Tuning an antibody Fv against an Hpt domain-containing protein

The target was an Hpt domain-containing protein from Spirochaetota: MMLQFWTMNNPAYPFIENLDEVLERLGGNKALLMKLLGKFGTAYRESGAELIRLLREGQREEAYRLVHSIKGVSSNLGIGALYRSAIELEQKMKSGAYDPLLPETVAFCAELDVTLKYL

The starting Fv, numbered sequentially along each chain, was: VH: QVQLVQSGGGLVQPGGSLRVSCAASGFTFDREKTDWVRQAPGKGFEWVGRSFKLFDFWTTEYAASVRGRFTISRHTSEDLLYLELNTVKTEDTAVYFCARERPPASSSSGSEGGLDIWGQGTMVTVSS VL: DIQMTQSPSSVSASVGDRVIITCRASQGGHVEFAWYQQKPGRAPRLLIYDDDFLESGVPSRFSGRGSGTEFTLTINSLQPEDFATYYCQQYYFPPWTFGGGTKVEIK

Here is the predicted structure of the unmutated complex.
């Protein structure tokens, strides 16, 4: 009953690209995947707002670290759109662009919001 | 002072099994991500797999070439890591290294994945 | 899989020479990149991580640079202890992959 609401045919996680590959990396452990997605939602719920605050306050190292962390977790969980936006933003940050209004910053925060709505 | 000390290895026939051990010295494995990497004689490196923490959960990941045949495990002390090689093939002949992924630090840019501490290597020879 | 093409495969050099080693990744998204030094019978030593950061204790004559899919390791003034084999590695997308190596030999 509770074990069945991880339905195979429902697109519960449309933001995950290549779900079979993600599950294979986790040893087929669907329960672990669900726990990791729950932790993602809890850990990063306010991170869009936090990133904007850090950038406005000139906290470059913390802003970079937050984006880098989300990039890493997105890669491991197959959250492709968020991962790609994180790459683009991280590249801009490495070049010295730390700006809350940068198109890459806006796109990253938007993709994070999209992901979080399913969690 | 901080090092990874390996043991095990040796000669094994195709289809056989072997274990390689990796022990932390001067630090603990309670948060550290670790990798297994192999180097065939006279060749470059091939990543074998990793044991890492994603949020609060220990997770393992394997290269396709070894998936289903090799197992990475942590044992009673989280300072000990094993690589179990099962159903071995001649192409598994290599020196096997355990390595630590560089830990994140507040002064660094949040880097991870560089292998900053390596074990001394363990030779595994698969020969008929 | 991301393939790393490393060149040259070997170089003969004298103490004091400038040596440049190049790795090219088969796919973009290049930021997580490392360089290692390995001497015969030894484990590798991390030199550079995240394409251009120098690992603690590594001499400043070593430097890294990355652009697009191309990454370089530079040794600005080769010392006797630098004769070794050098490997690049990407850890941007699993599986982690390494270059084929560059052997730096005494001329």
């Amino acid at each position: 009953m509770m074990l069945q609401f991880w339905t195979m045919n429902n697109p519960a996680y449309p933001f995950i690209e290549n779900l079979d590959e993600v599950l294979e990396r986790l040893g087929g452990n669907k329960a672990l995947l669900m726990k990791l997605l729950g932790k993602f939602g809890t850990a990063y719920r306010e991170s869009g707002a936090e990133l904007i605050r850090l950038l406005r306050e000139g906290q470059r190292e913390e802003a970079y670290r937050l984006v880098h962390s989300i990039k890493g977790v997105s890669s491991n969980l197959g959250i492709g759109a968020l991962y790609r936006s994180a790459i683009e933003l991280e590249q801009k940050m490495k070049s010295g662009a730390y700006d809350p209004l940068l198109p890459e910053t806006v796109a990253f925060c938007a993709e994070l919001d999209v992901t979080l709505k399913y969690l | 002072q901080v090092q990874l000390v390996q043991s095990g290895g040796g000669l094994v026939q195709p289809g056989g099994s072997l274990r390689v051990s990796c022990a932390a010295s001067g630090f603990t494995f309670d948060r550290e991500k670790t990798d297994w990497v192999r180097q065939a004689p006279g060749k470059g490196f091939e990543w074998v797999g990793r044991s890492f923490k994603l949020f609060d959960f220990w997770t393992t990941e394997y290269a396709a070439s070894v998936r289903g045949r090799f197992t990475i495990s942590r044992h009673t002390s989280e300072d000990l890591l094993y690589l179990e090689l099962n159903t071995v093939k001649t192409e598994d002949t290599a020196v096997y290294f355990c390595a630590r992924e560089r830990p994140p630090a507040s002064s660094s840019s949040g880097s991870e994945g560089g292998l900053d501490i390596w074990g001394q290597g363990t030779m595994v020879t698969v020969s008929s | 899989d991301i393939q790393m093409t490393q060149s040259p495969s070997s170089v003969s050099a004298s103490v004091g020479d400038r040596v440049i080693i190049t790795c090219r990744a088969s796919q973009g998204g290049h930021v997580e990149f490392a360089w290692y030094q390995q001497k015969p019978g030894r484990a590798p030593r991390l030199l550079i991580y995240d394409d251009d950061f120098l690992e603690s204790g590594v001499p400043s004559r070593f430097s890294g640079r990355g652009s697009g899919t191309e990454f370089t390791l530079t040794i600005n003034s080769l010392q006797p202890e630098d004769f070794a084999t050098y490997y690049c590695q990407q850890y941007y997308f699993p599986p982690w992959t390494f270059g084929g190596g560059t052997k730096v030999e005494i001329k």

All structures and binding effects here were computed rather than measured.

The first mutant had proline in place of heavy-chain Ser107, and serines in place of light-chain Asp52 and Tyr91. Its predicted binding strengthened. In heavy-chain CDR3, Ser107 had made a backbone hydrogen bond to target Glu61, whereas the proline ring lay against target Tyr64 and Lys94. Heavy-chain Ser111 also reached that pair, and light-chain Asp50 gained a salt bridge to Lys94. Neither light-chain substitution made steady contact, but the credit could not be divided, and all three were kept.

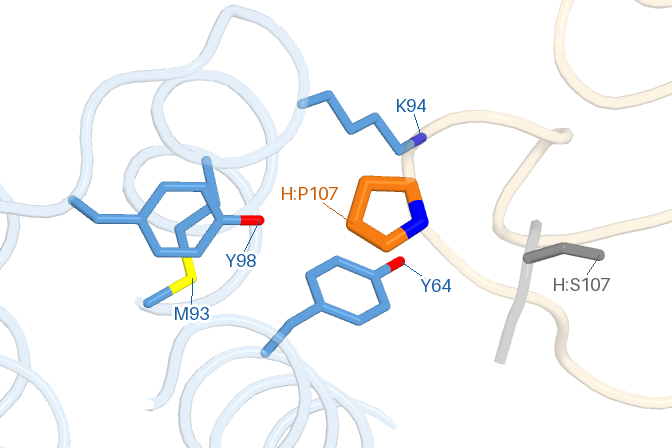
Proline in place of heavy-chain Ser107 near target Tyr64 and Lys94, with the old side chain gray, the new one orange and target residues blue. Here and below, any dashes link polar atoms that lie close in one sampled model; the discussion ignores those that don't recur across predictions.

Leucine in place of heavy-chain Phe55, in CDR2, strengthened modelled binding and was also kept. The phenylalanine had rested on target Lys39, Phe40, Ala43, Tyr44 and Val73. Leucine gave up Ala43, held the rest and added Leu36. I inferred that the smaller, more flexible side chain settled better into this largely hydrophobic patch.

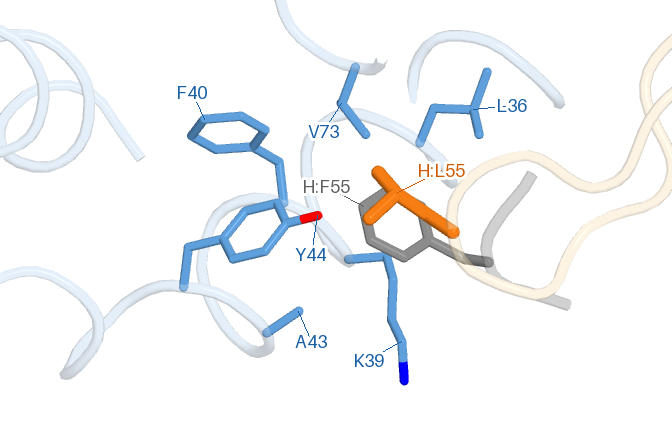
Leucine in place of heavy-chain Phe55, with target Leu36, Lys39, Phe40, Ala43, Tyr44 and Val73.

In silico, glycine in place of light-chain Pro94 left affinity about the same as in the best design so far. This CDR3 proline had only grazed target Arg25 and Ser75, so there was probably little to lose. Glycine made no steady contact, and lost contacts elsewhere with target Lys94 and Ile87 had no evident cost. Proline stayed.

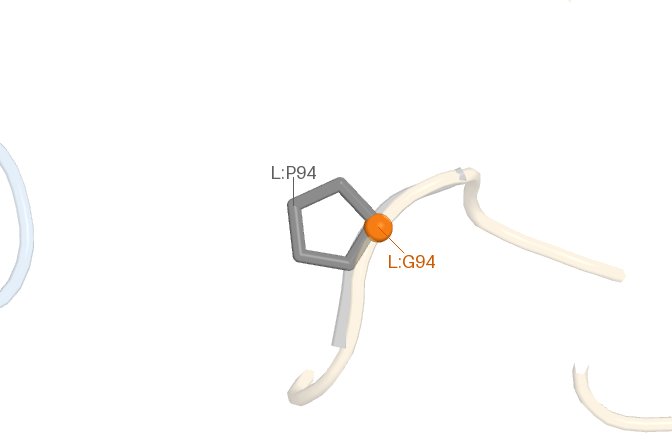
Glycine in place of light-chain Pro94, with no target residue near enough to draw.

A mutant with lysine in place of heavy-chain Leu54, glycine in place of heavy-chain Pro107 and alanine in place of light-chain Pro94 was predicted to be far less able to bind, and was dropped. It could not be placed reliably on the target. Leu54 had sat against target Leu36, Val73 and Asn76, where burying a charge would probably be costly, although the missing prolines could also have contributed.

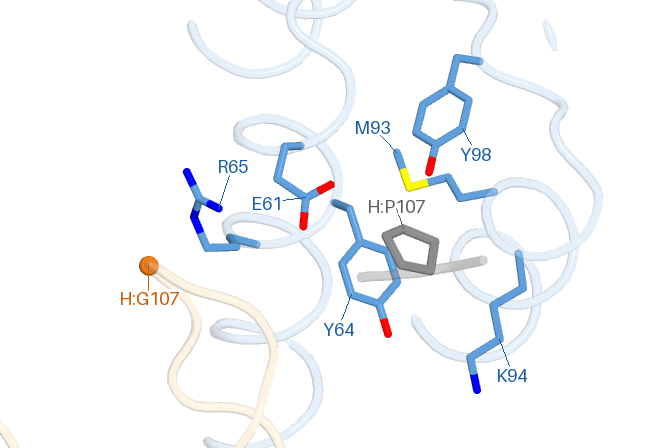
Glycine in place of heavy-chain Pro107, overlaid on the earlier pose near target Glu61, Tyr64 and Lys94.

With isoleucine in place of heavy-chain Leu55, predicted binding weakened, so leucine stayed. Isoleucine still met target Lys39, Phe40 and Val73 but missed Leu36 and Tyr44, and hydrogen bonds elsewhere to target Glu24 and Lys94 disappeared. The two residues are isomers, which pointed to shape: branching next to the backbone seemed to fit this patch less well.

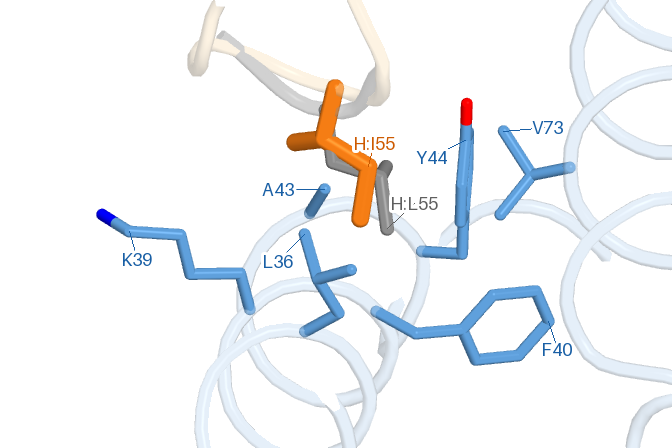
Isoleucine in place of heavy-chain Leu55, with target Leu36, Lys39, Phe40, Tyr44 and Val73.

Valine in place of heavy-chain Arg50, leucine in place of heavy-chain Ala105 and methionine in place of light-chain Ser91 together left modelled binding essentially unchanged, and were not kept. Arg50's marginal contact with target Asn76 vanished, position 105 went from brushing target Tyr64 to brushing Arg65, and position 91 stayed clear. Heavy-chain Pro104 did reach target His68, but the new hydrophobic side chains apparently found little to bury themselves against.

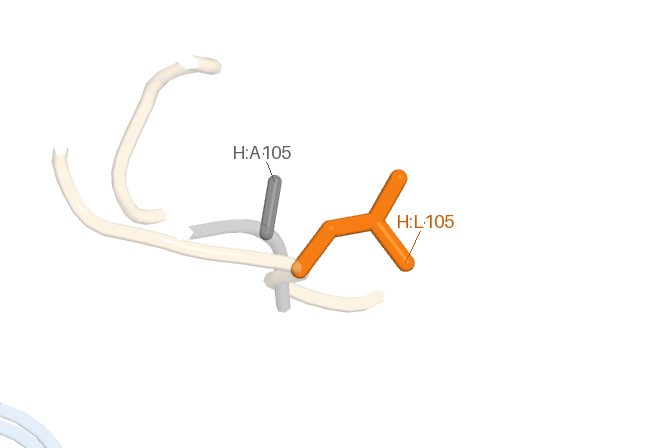
Leucine in place of heavy-chain Ala105, with no target residue within drawing range.

The next mutant had isoleucine in place of heavy-chain Phe57, asparagine in place of heavy-chain Ser111 and proline in place of light-chain Trp96. Computed affinity rose, and it became the best design so far. Ser111 had hydrogen-bonded to target Lys94; asparagine instead bonded to Tyr64 and lay against both that ring and His68. Ile57 kept target Lys35, Leu36 and Lys39 but released Leu32, while heavy-chain Asp56 lost its salt bridge to Lys39. Position 96 made no steady contact either way. The asparagine was a plausible source of the gain, though it was never tested alone.

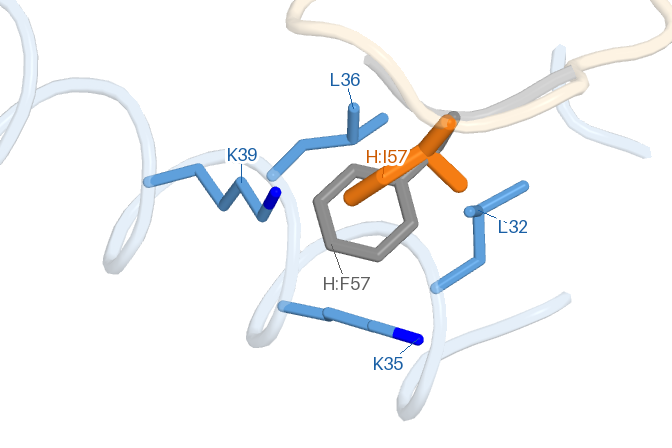
Isoleucine in place of heavy-chain Phe57, with target Leu32, Lys35, Leu36 and Lys39.

Aspartate in place of light-chain His30, in CDR1, was expected to leave the binder about as able to bind, and histidine was retained. Both touched target Ile87, but aspartate traded a hydrogen bond to Gln91 for salt bridges to Lys71 and Lys94. It also came close to target Glu90, and that repulsion, with the lost bond, may have cancelled the benefit.

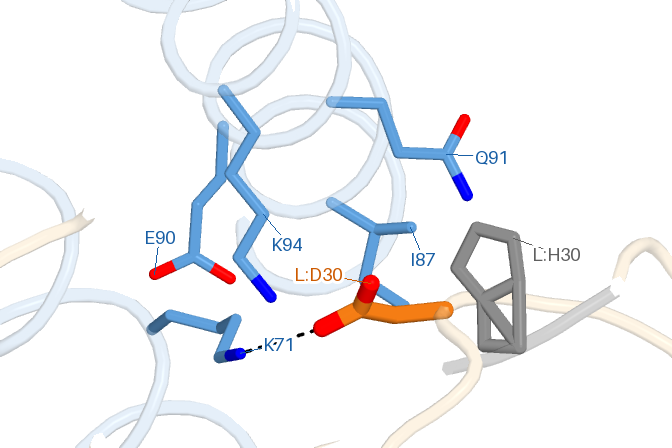
Aspartate in place of light-chain His30, with target Lys71, Ile87, Glu90, Gln91 and Lys94.

When glycine went in place of heavy-chain Ile57, tyrosine in place of heavy-chain Glu112 and asparagine in place of light-chain His30, predicted binding weakened sharply. No trustworthy pose emerged, and the mutant was discarded. Each original residue had been engaged: Ile57 around target Leu36, Glu112 hydrogen-bonded to target His68, and His30 to target Gln91. Disturbing these separate sites at once was probably too much, but no single substitution could be blamed.

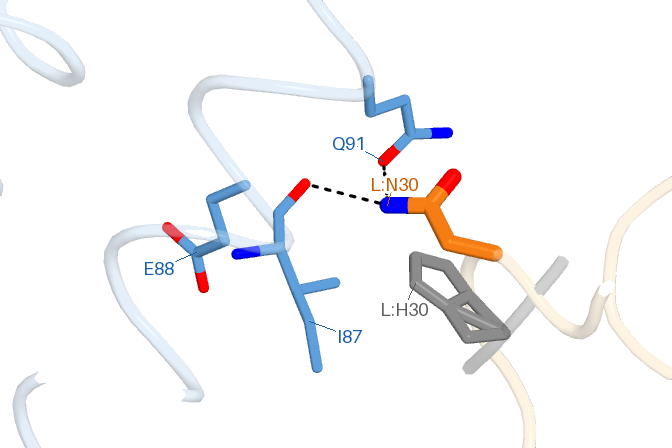
Asparagine in place of light-chain His30, with target Ile87, Glu88 and Gln91.

Leucine in place of light-chain Gly29 weakened modelled binding and was rejected. Glycine had skimmed target Ile87 and Gln91, while leucine made no steady contact. The losses were in the heavy chain, where Arg50 no longer hydrogen-bonded to target Asn76, Pro107 left target Tyr64 and Asn111 left target His68. Perhaps the loop needed glycine's backbone freedom, and replacing it shifted the whole Fv.

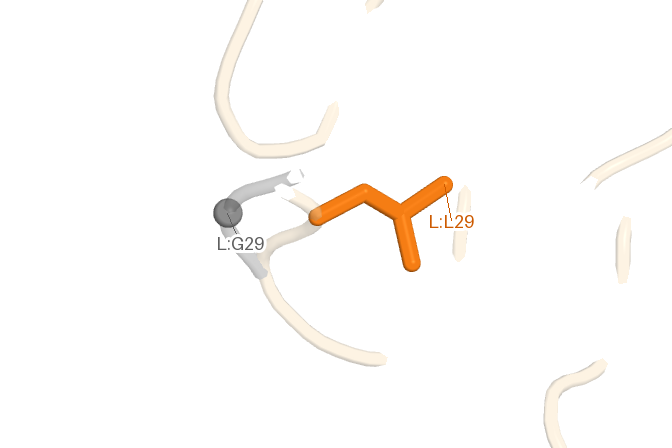
Leucine in place of light-chain Gly29, with no target residue close enough to show.

In silico, a heavy chain with serine in place of Thr28, glycine in place of Pro107 and valine in place of Asn111 lowered affinity, and was set aside. Position 28 had no steady contact before or after. Gly107 and Val111 both lost hold of the target, so their predecessors' contacts with Tyr64 and His68 were gone. That seemed the likeliest cause, as glycine has no ring to pack and valine no side-chain hydrogen bond to offer.

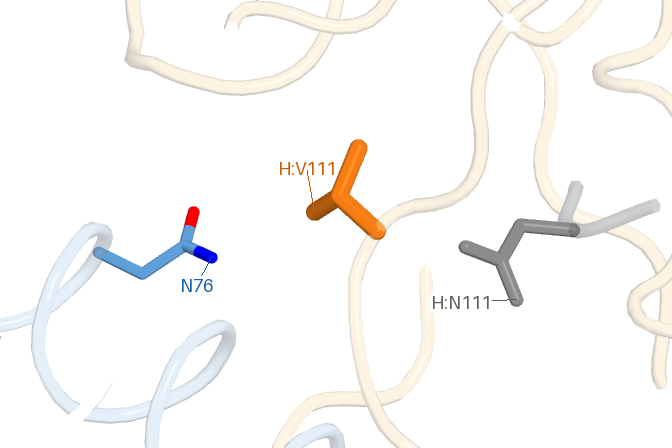
Valine in place of heavy-chain Asn111, with target Asn76.

A mutant with glycines in place of heavy-chain Pro107 and light-chain Pro94, and isoleucine in place of light-chain Gly29, was predicted to be less able to bind and was not kept. Position 107 left target Tyr64 and merely grazed Glu61 and Arg65, Gly94 lost target Arg25, and Ile29 made no steady contact. Heavy-chain Asn111 exchanged target His68 for Lys94, while heavy-chain Arg50 lost its hydrogen bond and light-chain Asp50 its salt bridge. Since Gly94 alone had been tolerated earlier, I suspected the other two substitutions.

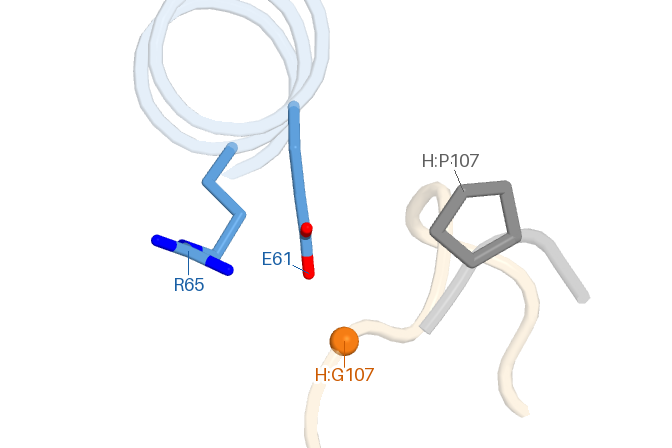
Glycine in place of heavy-chain Pro107, with target Glu61 and Arg65.

With methionine in place of heavy-chain Leu55, predicted binding held about steady, and leucine remained. Methionine met the same target residues, including the Leu36 and Tyr44 that isoleucine had missed, presumably because it is flexible and hydrophobic. New light-chain contacts with target Ser75 and Asn76 brought no clear advantage.

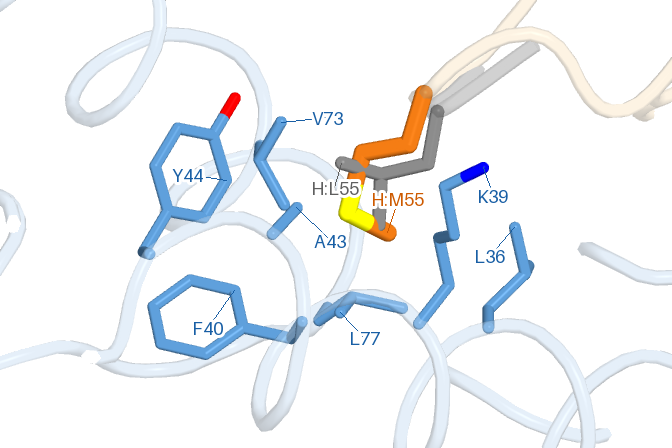
Methionine in place of heavy-chain Leu55, with target Leu36, Lys39, Phe40, Tyr44, Val73 and Leu77.

Glutamine in place of heavy-chain Leu55 greatly weakened modelled binding and was rejected. It hydrogen-bonded to the target backbone at Leu36 and Lys39 but lost leucine's packing with Leu36 and Tyr44. Heavy-chain Asn111 also lost its hold on target Tyr64 and His68, and heavy-chain Arg67 approached the like-charged target Arg25. Glutamine is close to methionine in size, so the likely problem was a polar amide among hydrophobic neighbours.

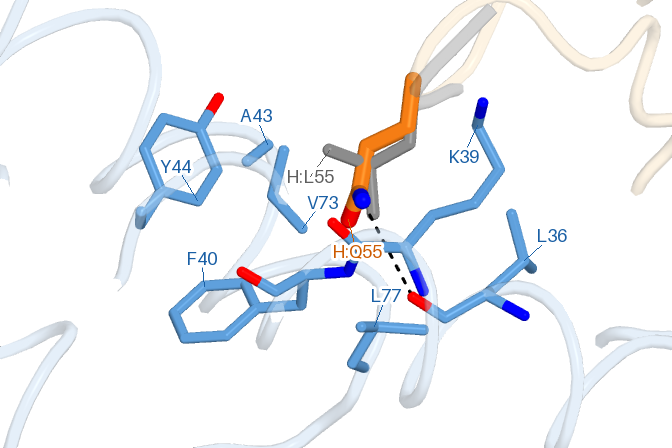
Glutamine in place of heavy-chain Leu55, with target Leu36, Lys39, Phe40, Tyr44, Val73 and Leu77.

Proline in place of heavy-chain Asp56, alanine in place of light-chain Gly29 and tyrosine in place of light-chain Phe93 lowered computed affinity markedly, and none was kept. Tyrosine leaned on target Tyr83 just as phenylalanine had. Positions 56 and 29 lost only glancing contacts, and heavy-chain Arg50 lost its hydrogen bond to target Asn76. These changes hardly explained so large a drop; strained loop backbones were one possibility.

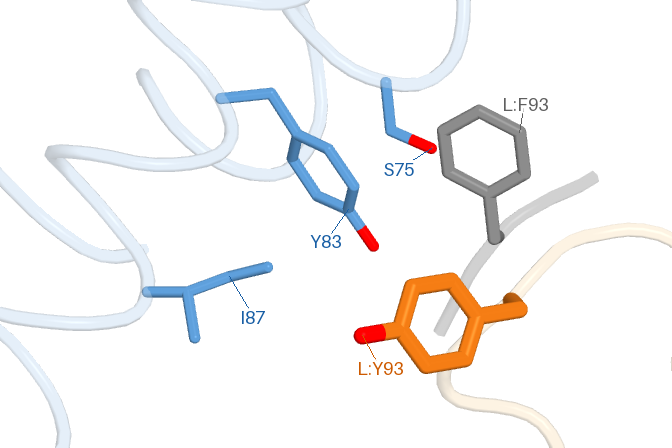
Tyrosine in place of light-chain Phe93, with target Ser75, Tyr83 and Ile87.

The best design overall was the seventh mutant, carrying heavy-chain Leu55, Ile57, Pro107 and Asn111 and light-chain Ser52, Ser91 and Pro96. It was predicted to bind far better than the starting Fv, with moderate confidence in the interface.

Its sequence was: VH: QVQLVQSGGGLVQPGGSLRVSCAASGFTFDREKTDWVRQAPGKGFEWVGRSFKLLDIWTTEYAASVRGRFTISRHTSEDLLYLELNTVKTEDTAVYFCARERPPASPSSGNEGGLDIWGQGTMVTVSS VL: DIQMTQSPSSVSASVGDRVIITCRASQGGHVEFAWYQQKPGRAPRLLIYDDSFLESGVPSRFSGRGSGTEFTLTINSLQPEDFATYYCQQSYFPPPTFGGGTKVEIK

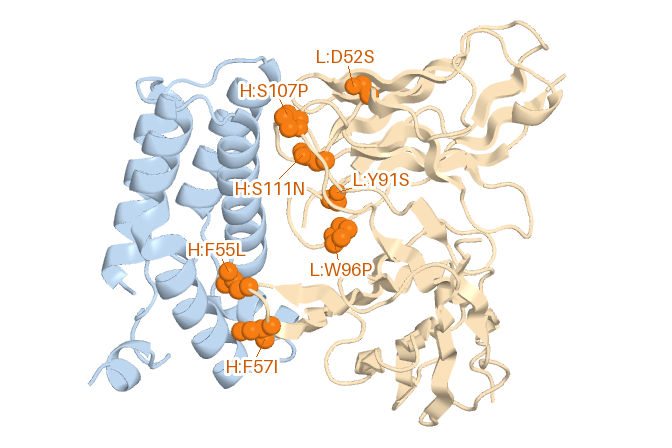
The final complex, with the target pale blue, the binder pale orange and side chains that differ from the start as orange spheres.

Above all, the predictions favored hydrophobic side chains in heavy-chain CDR2, with Leu54, Leu55 and Ile57 covering the target patch around Leu36, Lys39, Phe40, Tyr44 and Val73. Position 55 gave the cleanest evidence: leucine or methionine suited it best, phenylalanine and isoleucine less well, and glutamine poorly. At target Tyr64 and His68, the favored designs combined heavy-chain Pro107 with the hydrogen-bonding Asn111 and Glu112, though none was tested singly.

Around these sites, heavy-chain Glu61 and Arg67 paired with target Arg25 and Glu24, and heavy-chain Arg50 and Phe52 met target Asn76. Light-chain Glu32 and Asp50 paired with target Lys71 and Lys94, His30 bonded to target Gln91, and Tyr92 and Phe93 met target Tyr83. The predictions argued against polar or charged residues in the hydrophobic patch, glycine at heavy-chain 107 and replacing light-chain Gly29, and showed no gain from extra negative charge beside target Glu90.